Working through a minibinder for an ImmA/IrrE family metallo-endopeptidase

The patch of target that this binder covers is an exposed strand, plus the helix and loops that flank it. The target is an ImmA/IrrE family metallo-endopeptidase from Silvanigrella (the sequence may be one domain of it), and the binder is a 71-residue minibinder. All structures and outcomes here are computed, by comparing a structure prediction model's interface scores between designs, and nothing has been measured.

Target sequence: MKKMIPFFVFTLLCFVGCGKSSNESVNQNKNSSDVKDEIVVDSEFLIYLKNLKEKLLKLNINPSQIEKINNVSLILHKNDSSNEVNSFSRDSSKDILGVCKKNTLNNEVTSRKIFIDRSKWELLDEEKRLNLIAHELGHCAWNLKHLDTNNQIMSPHVTDLSENEWAYFAQQIKESNS

Starting binder sequence: MEITIHEFYFGPENGEDDDATLTHDAENEDEFELEIRGVGRVRLTAEEAAALLSADLDELARLLRRFARRQ

Structure prediction before any mutation:
């Protein structure tokens, strides 16, 4: 029998301190079933999250669905510079731009984190940045899958988006019901 | 019994839909199952799984391609 407690089961219960929750009872909140990592959003993403939330509100998405964005960490990731020599990249022409990592322990989701490559993020224009954030939140906040079609927010290949594609994305969120 | 699942969903412009899922039952300490969409299931050792879970984004891509070739 192996007692491997997943390392991803860090809760605010490990913190003896002020205010990781807005409820200030003296760290006696004993929610061992409340197994959540602290949510981290790098400051460079804040304007894009604001713009996305505004766009979804205009598309009549319920605030409760929009609030699911708040359960997802967004981290701007810098690859290890010592690997740069190794990663002159025989095969890296299709390097990962972003990934949603979702962890589950015994059927309970314990973390939802989006990692975005800093060097590639810096090369994107504002529209492509918003598209990427929306795409990864589609996976991480609303559990959406890739579509088989092209040129939708949840498509594997995206070239140009218009308000029609944003309306389609909003409909996918409405139907996700999670 | 403890089952952990690590899911990876990739962004657009990465080409193929290479979404992946790493599953582990704590009773099978050295057996990790990696499923790569479009490829199939690959068994990983604990060392290989640890490398995957600690990888940065460039290394993650390289590891997934390497494991996919094992099929």
């Amino acid at each position: 029998m192996k007692k491997m407690i997943p390392f991803f089961v860090f809760t605010l219960l490990c913190f003896v301190g002020c205010g990781k929750s807005s409820n200030e009872s003296v760290n006696q909140n004993k929610n061992s079933s409340d197994v959540k990592d602290e949510i981290v959003v790098d400051s460079e993403f804040l304007i894009y999250l604001k713009n996305l939330k505004e766009k979804l509100l205009k598309l009549n998405i319920n605030p409760s669905q929009i609030e699911k964005i708040n359960n997802v960490s967004l981290i701007l990731h810098k690859n290890d510079s010592s690997n740069e020599v190794n990663s002159f990249s025989r095969d890296s022409s299709k390097d990962i731009l972003g990934v949603c990592k979702k962890n589950t322990l015994n059927n309970e989701v314990t973390s939802r984190k989006i990692f975005i490559d800093r060097s590639k993020w810096e090369l994107l224009d504002e529209e492509k940045r918003l598209n990427l954030i929306a795409h990864e939140l589609g996976h991480c906040a609303w559990n959406l899958k890739h579509l088989d079609t092209n040129n939708q927010i949840m498509s594997p290949h995206v070239t140009d988006l218009s308000e029609n594609e944003w309306a389609y994305f909003a409909q996918q969120i409405k139907e996700s019901n999670s | 019994m403890e089952i952990t699942i690590h899911e990876f969903y990739f962004g657009p412009e990465n080409g193929e839909d290479d979404d992946a899922t790493l599953t582990h039952d704590a009773e099978n300490e050295d057996e990790f199952e990696l499923e790569i969409r479009g490829v199939g299931r690959v068994r990983l050792t604990a060392e290989e799984a640890a490398a995957l879970l600690s990888a940065d984004l460039d290394e993650l891509a390289r590891l997934l391609r390497r494991f996919a070739r094992r099929q």

The target strand from L97 to L105 lines up with the binder's first strand, and backbone hydrogen bonds run between them. Near one end of that strand lie the target's H135, E136 and H139, part of the HEXXH motif that typically holds zinc in such enzymes. Loops around K145, H146 and P156 sit close by. On another side, the binder's second helix rests against H77, I96 and D117. Each round below tries a few substitutions together on the running best.

1. According to the prediction, F to R at position 8, F to Q at position 10 and E to D at position 29 make the binder far worse at holding the target. F8 and F10 are on the binder's first strand, where F8 packs against the target's V99 and K101, and F10 against I96 and V99. Position 29 has no steady contact. The model settles on no reliable placement for the variant, so its new contacts can't be read. Swapping two aromatic side chains for polar ones probably costs greasy packing. The running best is still the starting design.

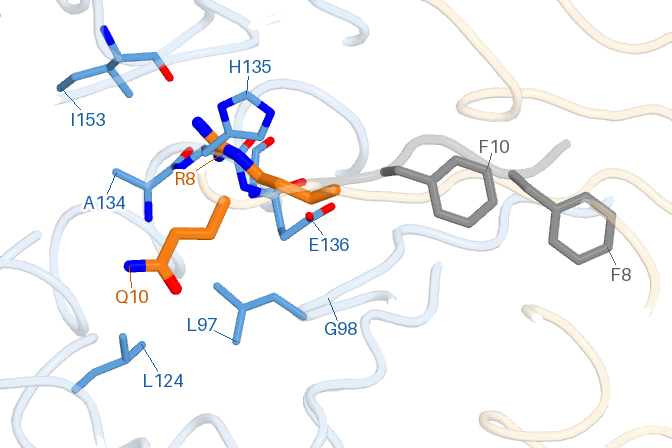
F to R at position 8 and F to Q at position 10, laid onto the earlier design's pose, near the target's L97, G98, H135 and E136, with old side chains gray, new ones orange and target residues blue. Dashes in these pictures mark polar contacts in a single prediction; the description keeps to bonds found in a majority of the models.

2. In comparison to the running best, the binder carrying Y to E at position 9, P to R at position 12 and D to V at position 18 shows a predicted gain in affinity for the target. On the first strand, Y9 packs on C100, H139 and K145. E9 keeps the H139 contact and the backbone bond to C100, and forms a salt bridge with K145. R12 replaces a proline that packed on H135 and V158, and pairs with D95. Position 18 touches nothing steadily either way. The new opposite-charge pairs may explain the gain, though the round can't separate them. All three substitutions carry forward.

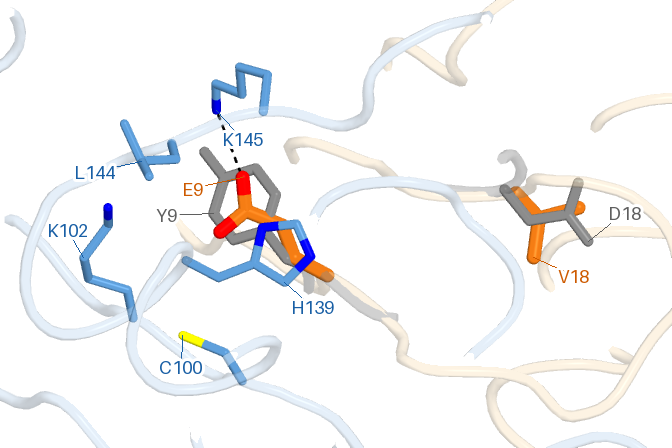
Y to E at position 9 and D to V at position 18, with the target's C100, H139 and K145.

3. With I to N at position 3, E to W at position 13 and R to Q at position 37, the binder may well bind the target far less avidly, on this prediction. N3 keeps one backbone bond to N106. W13, in a loop, only brushes D95, P156 and H157, where E13 had a backbone bond to D95 and packed on L97. R37, also in a loop, bonds to H146 and forms a salt bridge with D148; Q37 reaches neither. Losing that charge pair is a likely part of the cost. The running best stands.

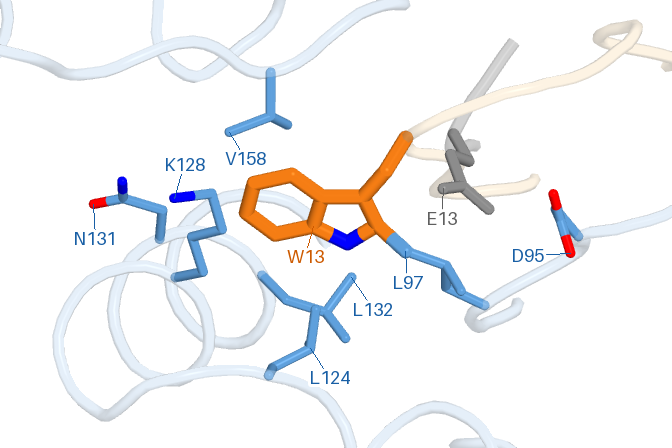
E to W at position 13, with the target's D95, L97, L132 and V158.

4. Following M to S at position 1, R to I at position 37 and A to L at position 55, this binder is predicted to bind the target much less tightly. The whole pose moves. S1 grazes N106 just as M1 did, and L55 now packs on the target's L12. I37 has no steady contact, and an uncharged side chain can't replace arginine's salt bridge with D148, which may be part of the loss. The running best is unchanged.

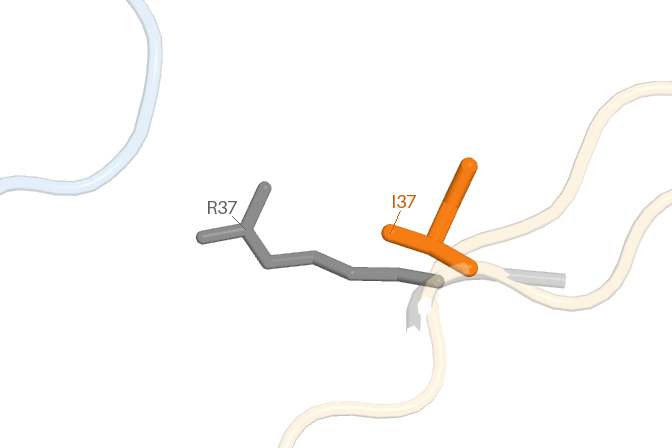
R to I at position 37, with the old binder laid onto the new pose and no target residue close enough to be drawn.

5. According to the prediction, E to P at position 2, R to E at position 12, D to A at position 17 and A to D at position 55 make the binder far worse at holding the target. Before the change, R12 pairs with D95, while D17, in a loop, hydrogen-bonds to H146 and packs on P156. Positions 2 and 55 make only light contact. No trustworthy placement emerges for the variant. Glutamate at 12 would probably put a negative charge near D95, a poor match. None of the four is kept.

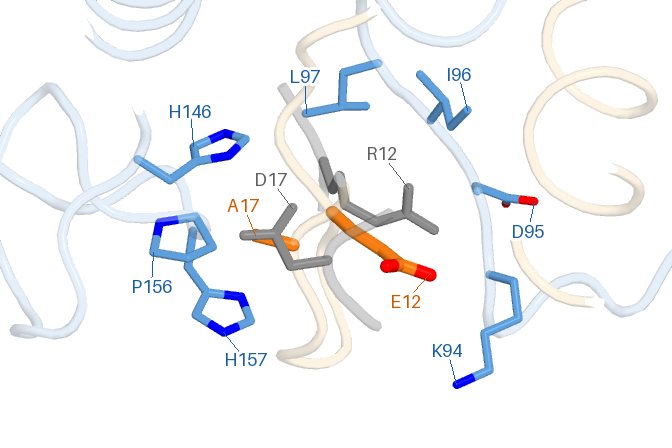
R to E at position 12 and D to A at position 17, with the target's D95, I96, H146 and P156.

6. In comparison to the running best, the binder carrying E to T at position 2, D to Y at position 58 and R to E at position 62 shows a large predicted loss of affinity for the target. D58, on the second helix, hydrogen-bonds to N79 but sits near the like-charged D117. Y58 packs on N79, S93 and D117 and hydrogen-bonds to D117. T2 touches the same residues as E2, and position 62 goes from a light touch on S93 to nothing. Local contacts don't explain so large a drop. The running best stays put.

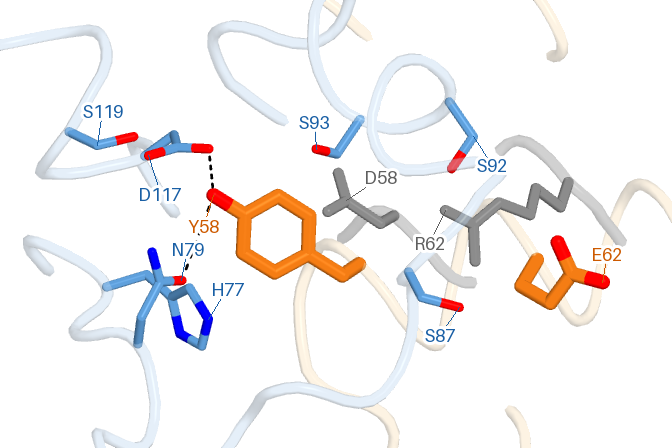
D to Y at position 58 and R to E at position 62, with the target's N79, S93 and D117.

7. With R to A at position 37, D to E at position 56 and D to N at position 58, the binder may well bind the target far less avidly, the model suggests. E56, in a loop, actually gains a hydrogen bond to H77 and packs on F115. N58 gives up N79 but packs on D95 and bonds to the backbone of I96. A37, by contrast, has no contact left with H146 or D148. That lost charge pair is the likelier culprit, though the round doesn't isolate it. Nothing carries forward.

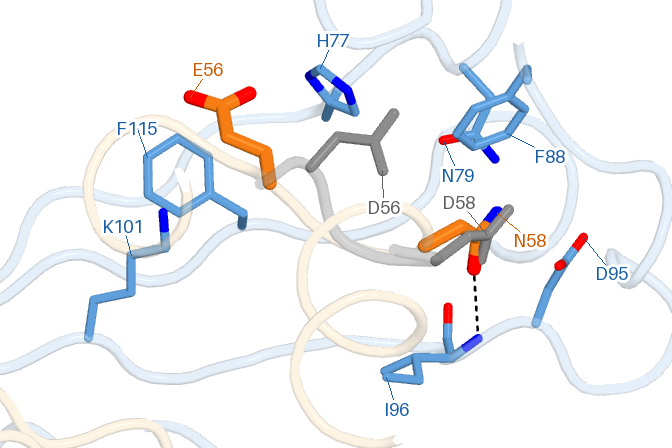
D to N at position 58 and D to E at position 56, with the target's H77, D95, I96 and F115.

8. Following I to S at position 5, F to Y at position 8, E to Q at position 9 and D to P at position 56, this binder is predicted to bind the target much less tightly. S5 keeps its backbone bond to T104 and adds another hydrogen bond there. Y8 still packs on K101 and regains V99. P56 only grazes H77. Q9 keeps C100 and H139 but not the salt bridge with K145, since glutamine is neutral, and that may be part of the cost. The running best holds.

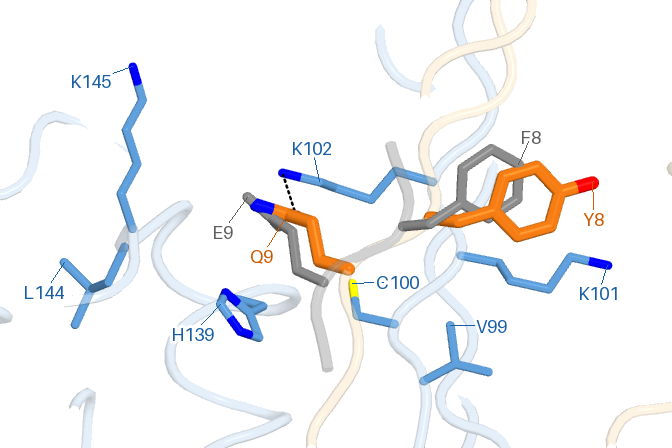
E to Q at position 9 and F to Y at position 8, with the target's V99, C100, H139 and K145.

9. According to the prediction, H to T at position 6, E to Y at position 9 and D to E at position 19 make the binder far worse at holding the target. T6, on the first strand, keeps the hydrogen bond to N103 that H6 had. E19, in a loop, still bonds to H146 and packs on it too. Y9 packs on C100 and H139 but loses the salt bridge with K145, a plausible cause, although the pose also shifts. These substitutions are dropped.

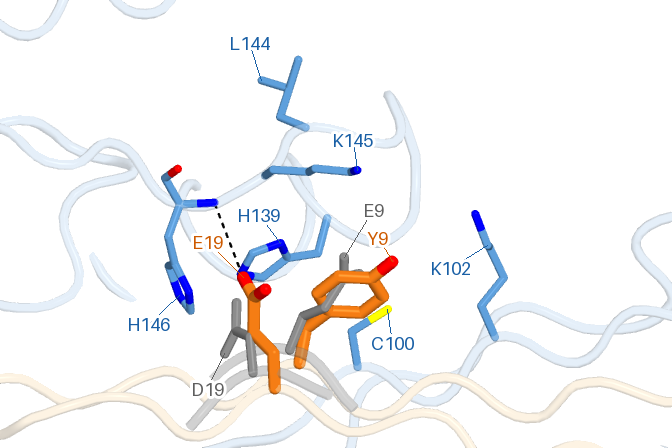
E to Y at position 9 and D to E at position 19, with the target's C100, H139, K145 and H146.

10. In comparison to the running best, the binder carrying H to N at position 6, R to Q at position 12, R to Y at position 37 and R to V at position 62 shows a large predicted loss of affinity for the target. N6 merely grazes N103. Q12 turns to H135, V158 and the backbone of I153, leaving D95. Y37 and V62 touch nothing steadily. Neither Q12 nor Y37 has a positive charge to offer D95 or D148, which probably hurts. The running best remains.

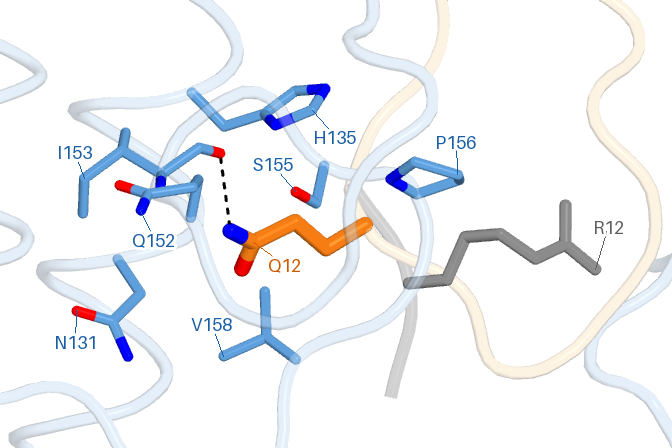
R to Q at position 12, with the target's H135, I153, P156 and V158.

11. With R to F at position 12, R to N at position 37 and D to N at position 56, the binder may well bind the target far less avidly, as modelled. F12 packs broadly, on L132, H135, P156, H157 and V158 among others, but no longer meets D95. N37 reaches nothing, and N56 grazes H77 much as D56 did. The extra greasy contact at 12 apparently doesn't make up for two lost charge pairs. The running best is untouched.

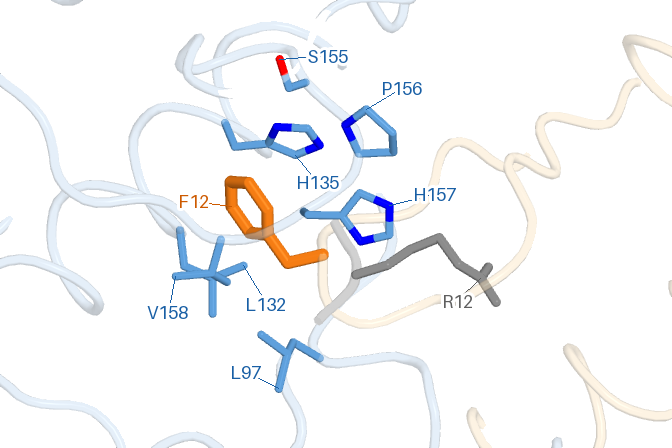
R to F at position 12, with the target's L132, H135, P156 and V158.

12. Following E to Y at position 9, R to S at position 12 and E to P at position 13, this binder is predicted to bind the target much less tightly. Before the change, E9 pairs with K145, R12 pairs with D95, and E13 has a backbone bond to D95. The variant has no dependable placement, so what replaces these contacts is unknown. Losing the charges at 9 and 12 is one reasonable explanation. The running best carries on as it was.

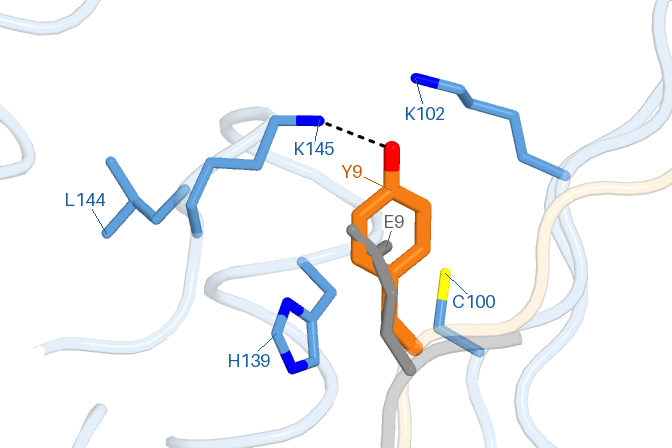
E to Y at position 9, with the target's C100, H139 and K145.

13. According to the prediction, F to A at position 8, R to N at position 12, G to D at position 15 and R to K at position 37 make the binder far worse at holding the target. F8 packs on K101, and G15, in a loop, has a backbone bond to H157. The model again finds no firm placement. K37 keeps its positive charge, so charge alone can't account for its part, if it has one. The contacts don't say which substitution matters. All four are set aside.

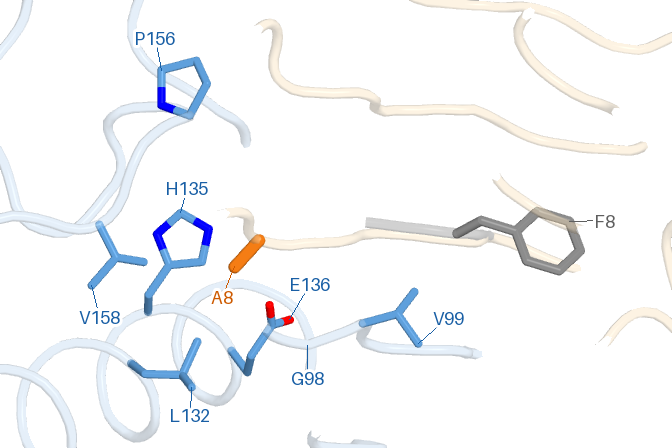
F to A at position 8, laid onto the earlier design's pose, with the target's G98, V99, H135 and E136.

14. In comparison to the running best, the binder carrying M to H at position 1, I to L at positions 3 and 5, and A to G at position 61 shows a large predicted loss of affinity for the target. H1, L3 and L5 keep the contacts of the residues they replace, with N106 and T104. A61, on the second helix, packs on I96, while G61 scarcely reaches it. Glycine's missing side chain may contribute, but so may contacts lost elsewhere, including R12 with D95. The running best doesn't move.

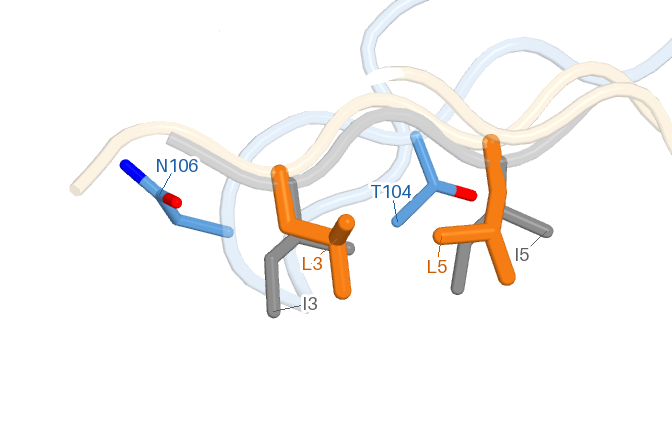
I to L at positions 3 and 5, with the target's T104 and N106.

15. With T to A at position 4, H to T at position 6, N to G at position 14 and A to E at position 61, the binder may well bind the target more avidly, by this prediction. The four positions keep essentially their old contacts: A4 brushes T104 and L105, T6 bonds to N103, G14 brushes D95 and H157, and E61 packs on I96. Away from them, E13 gains a salt bridge with K120. That pairing of opposite charges may help, but no single substitution can claim the gain. All four join the running best.

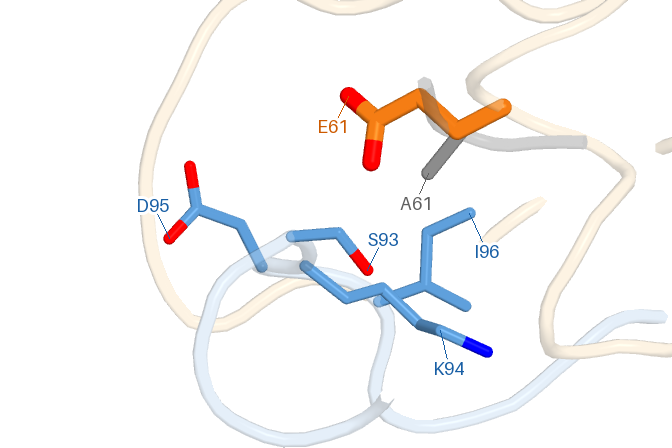
A to E at position 61, with the target's S93, K94, D95 and I96.

16. Following E to T at position 2, F to Y at position 10, R to Q at position 12 and R to H at position 37, this binder is predicted to bind the target much less tightly. T2 packs on L105 instead of N106. Y10 keeps every contact F10 had. Q12 packs on I96 but loses D95 and its backbone bonds to P156 and V158, and H37 loses the salt bridge with D148. The losses at 12 and 37 look the more likely cause. The running best stays.

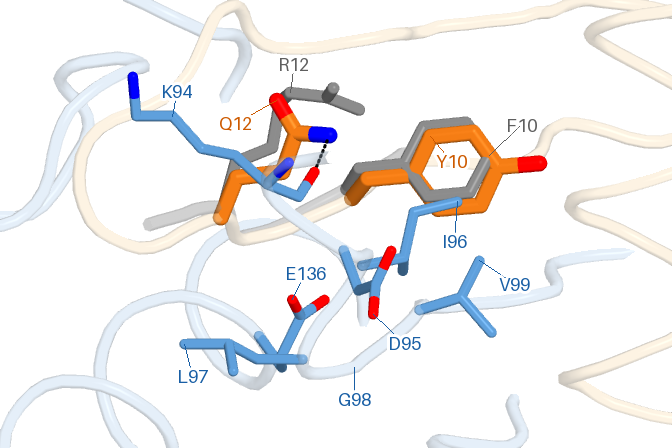
F to Y at position 10 and R to Q at position 12, with the target's D95, I96, V99 and E136.

17. According to the prediction, E to K at position 9, D to G at position 17 and E to Q at position 47 make the binder worse at holding the target. K9 keeps C100 and H139, but its charge now matches that of K145, so the salt bridge is gone. G17 loses H146 and P156. Position 47 has no steady contact either way. Like charges near K145 probably hurt, with the loss at 17 perhaps adding to it. The running best is kept.

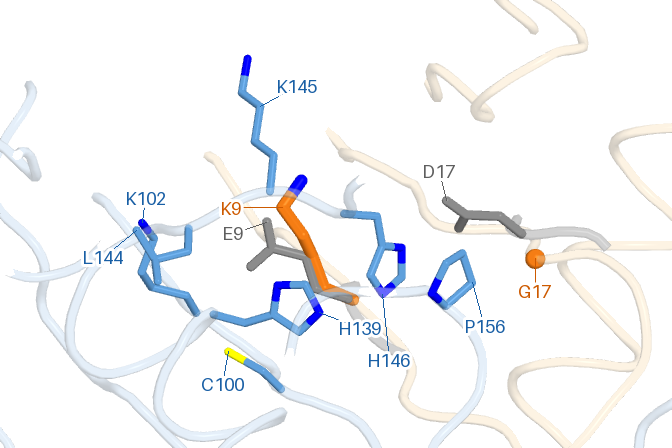
E to K at position 9 and D to G at position 17, with the target's C100, H139, K145 and H146.

The overall best is therefore the design from round 15, predicted to be far better than the start. It carries E9, R12 and V18 from round 2, and A4, T6, G14 and E61 from round 15.

Final binder sequence: MEIAITEFEFGREGGEDVDATLTHDAENEDEFELEIRGVGRVRLTAEEAAALLSADLDELERLLRRFARRQ

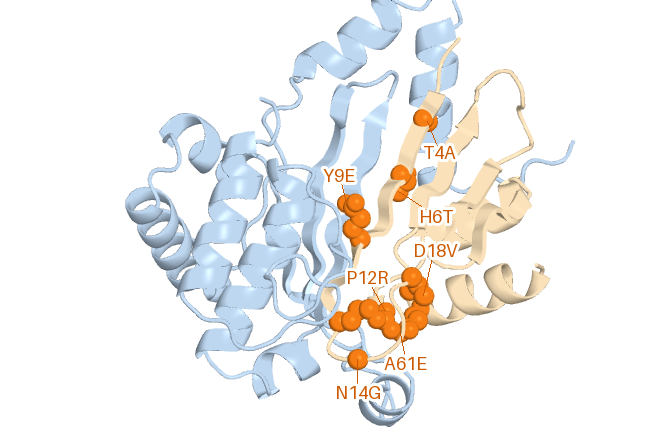
The whole final complex, with the target pale blue, the binder pale orange, and the side chains that differ from the start shown as orange spheres.

What does this target want from a binder? The predictions favor a strand that pairs with L97 to N106 through its backbone, with isoleucine at 3 and 5 and phenylalanine at 8 and 10, though every change there came with others. Position 9 favors a negative charge facing K145: tyrosine, glutamine and lysine all sit in weaker designs. Position 12 favors arginine beside D95. Glutamate, glutamine, phenylalanine, serine and asparagine all fare worse in company, although the salt bridge itself comes and goes between models.

Position 37 favors arginine near D148, and none of its seven replacements appears in an improved design, not even lysine. Keep aspartate at 17 for H146, and glutamate at 13 near K120. At 61, a side chain that can rest on I96 seems useful, and both alanine and glutamate manage that. Avoid bringing negative charge to D95 or positive charge to K145, and don't count on sheer greasy contact at 12 to replace a charge. Because substitutions were always tried in groups, treat each of these as a lean rather than a rule.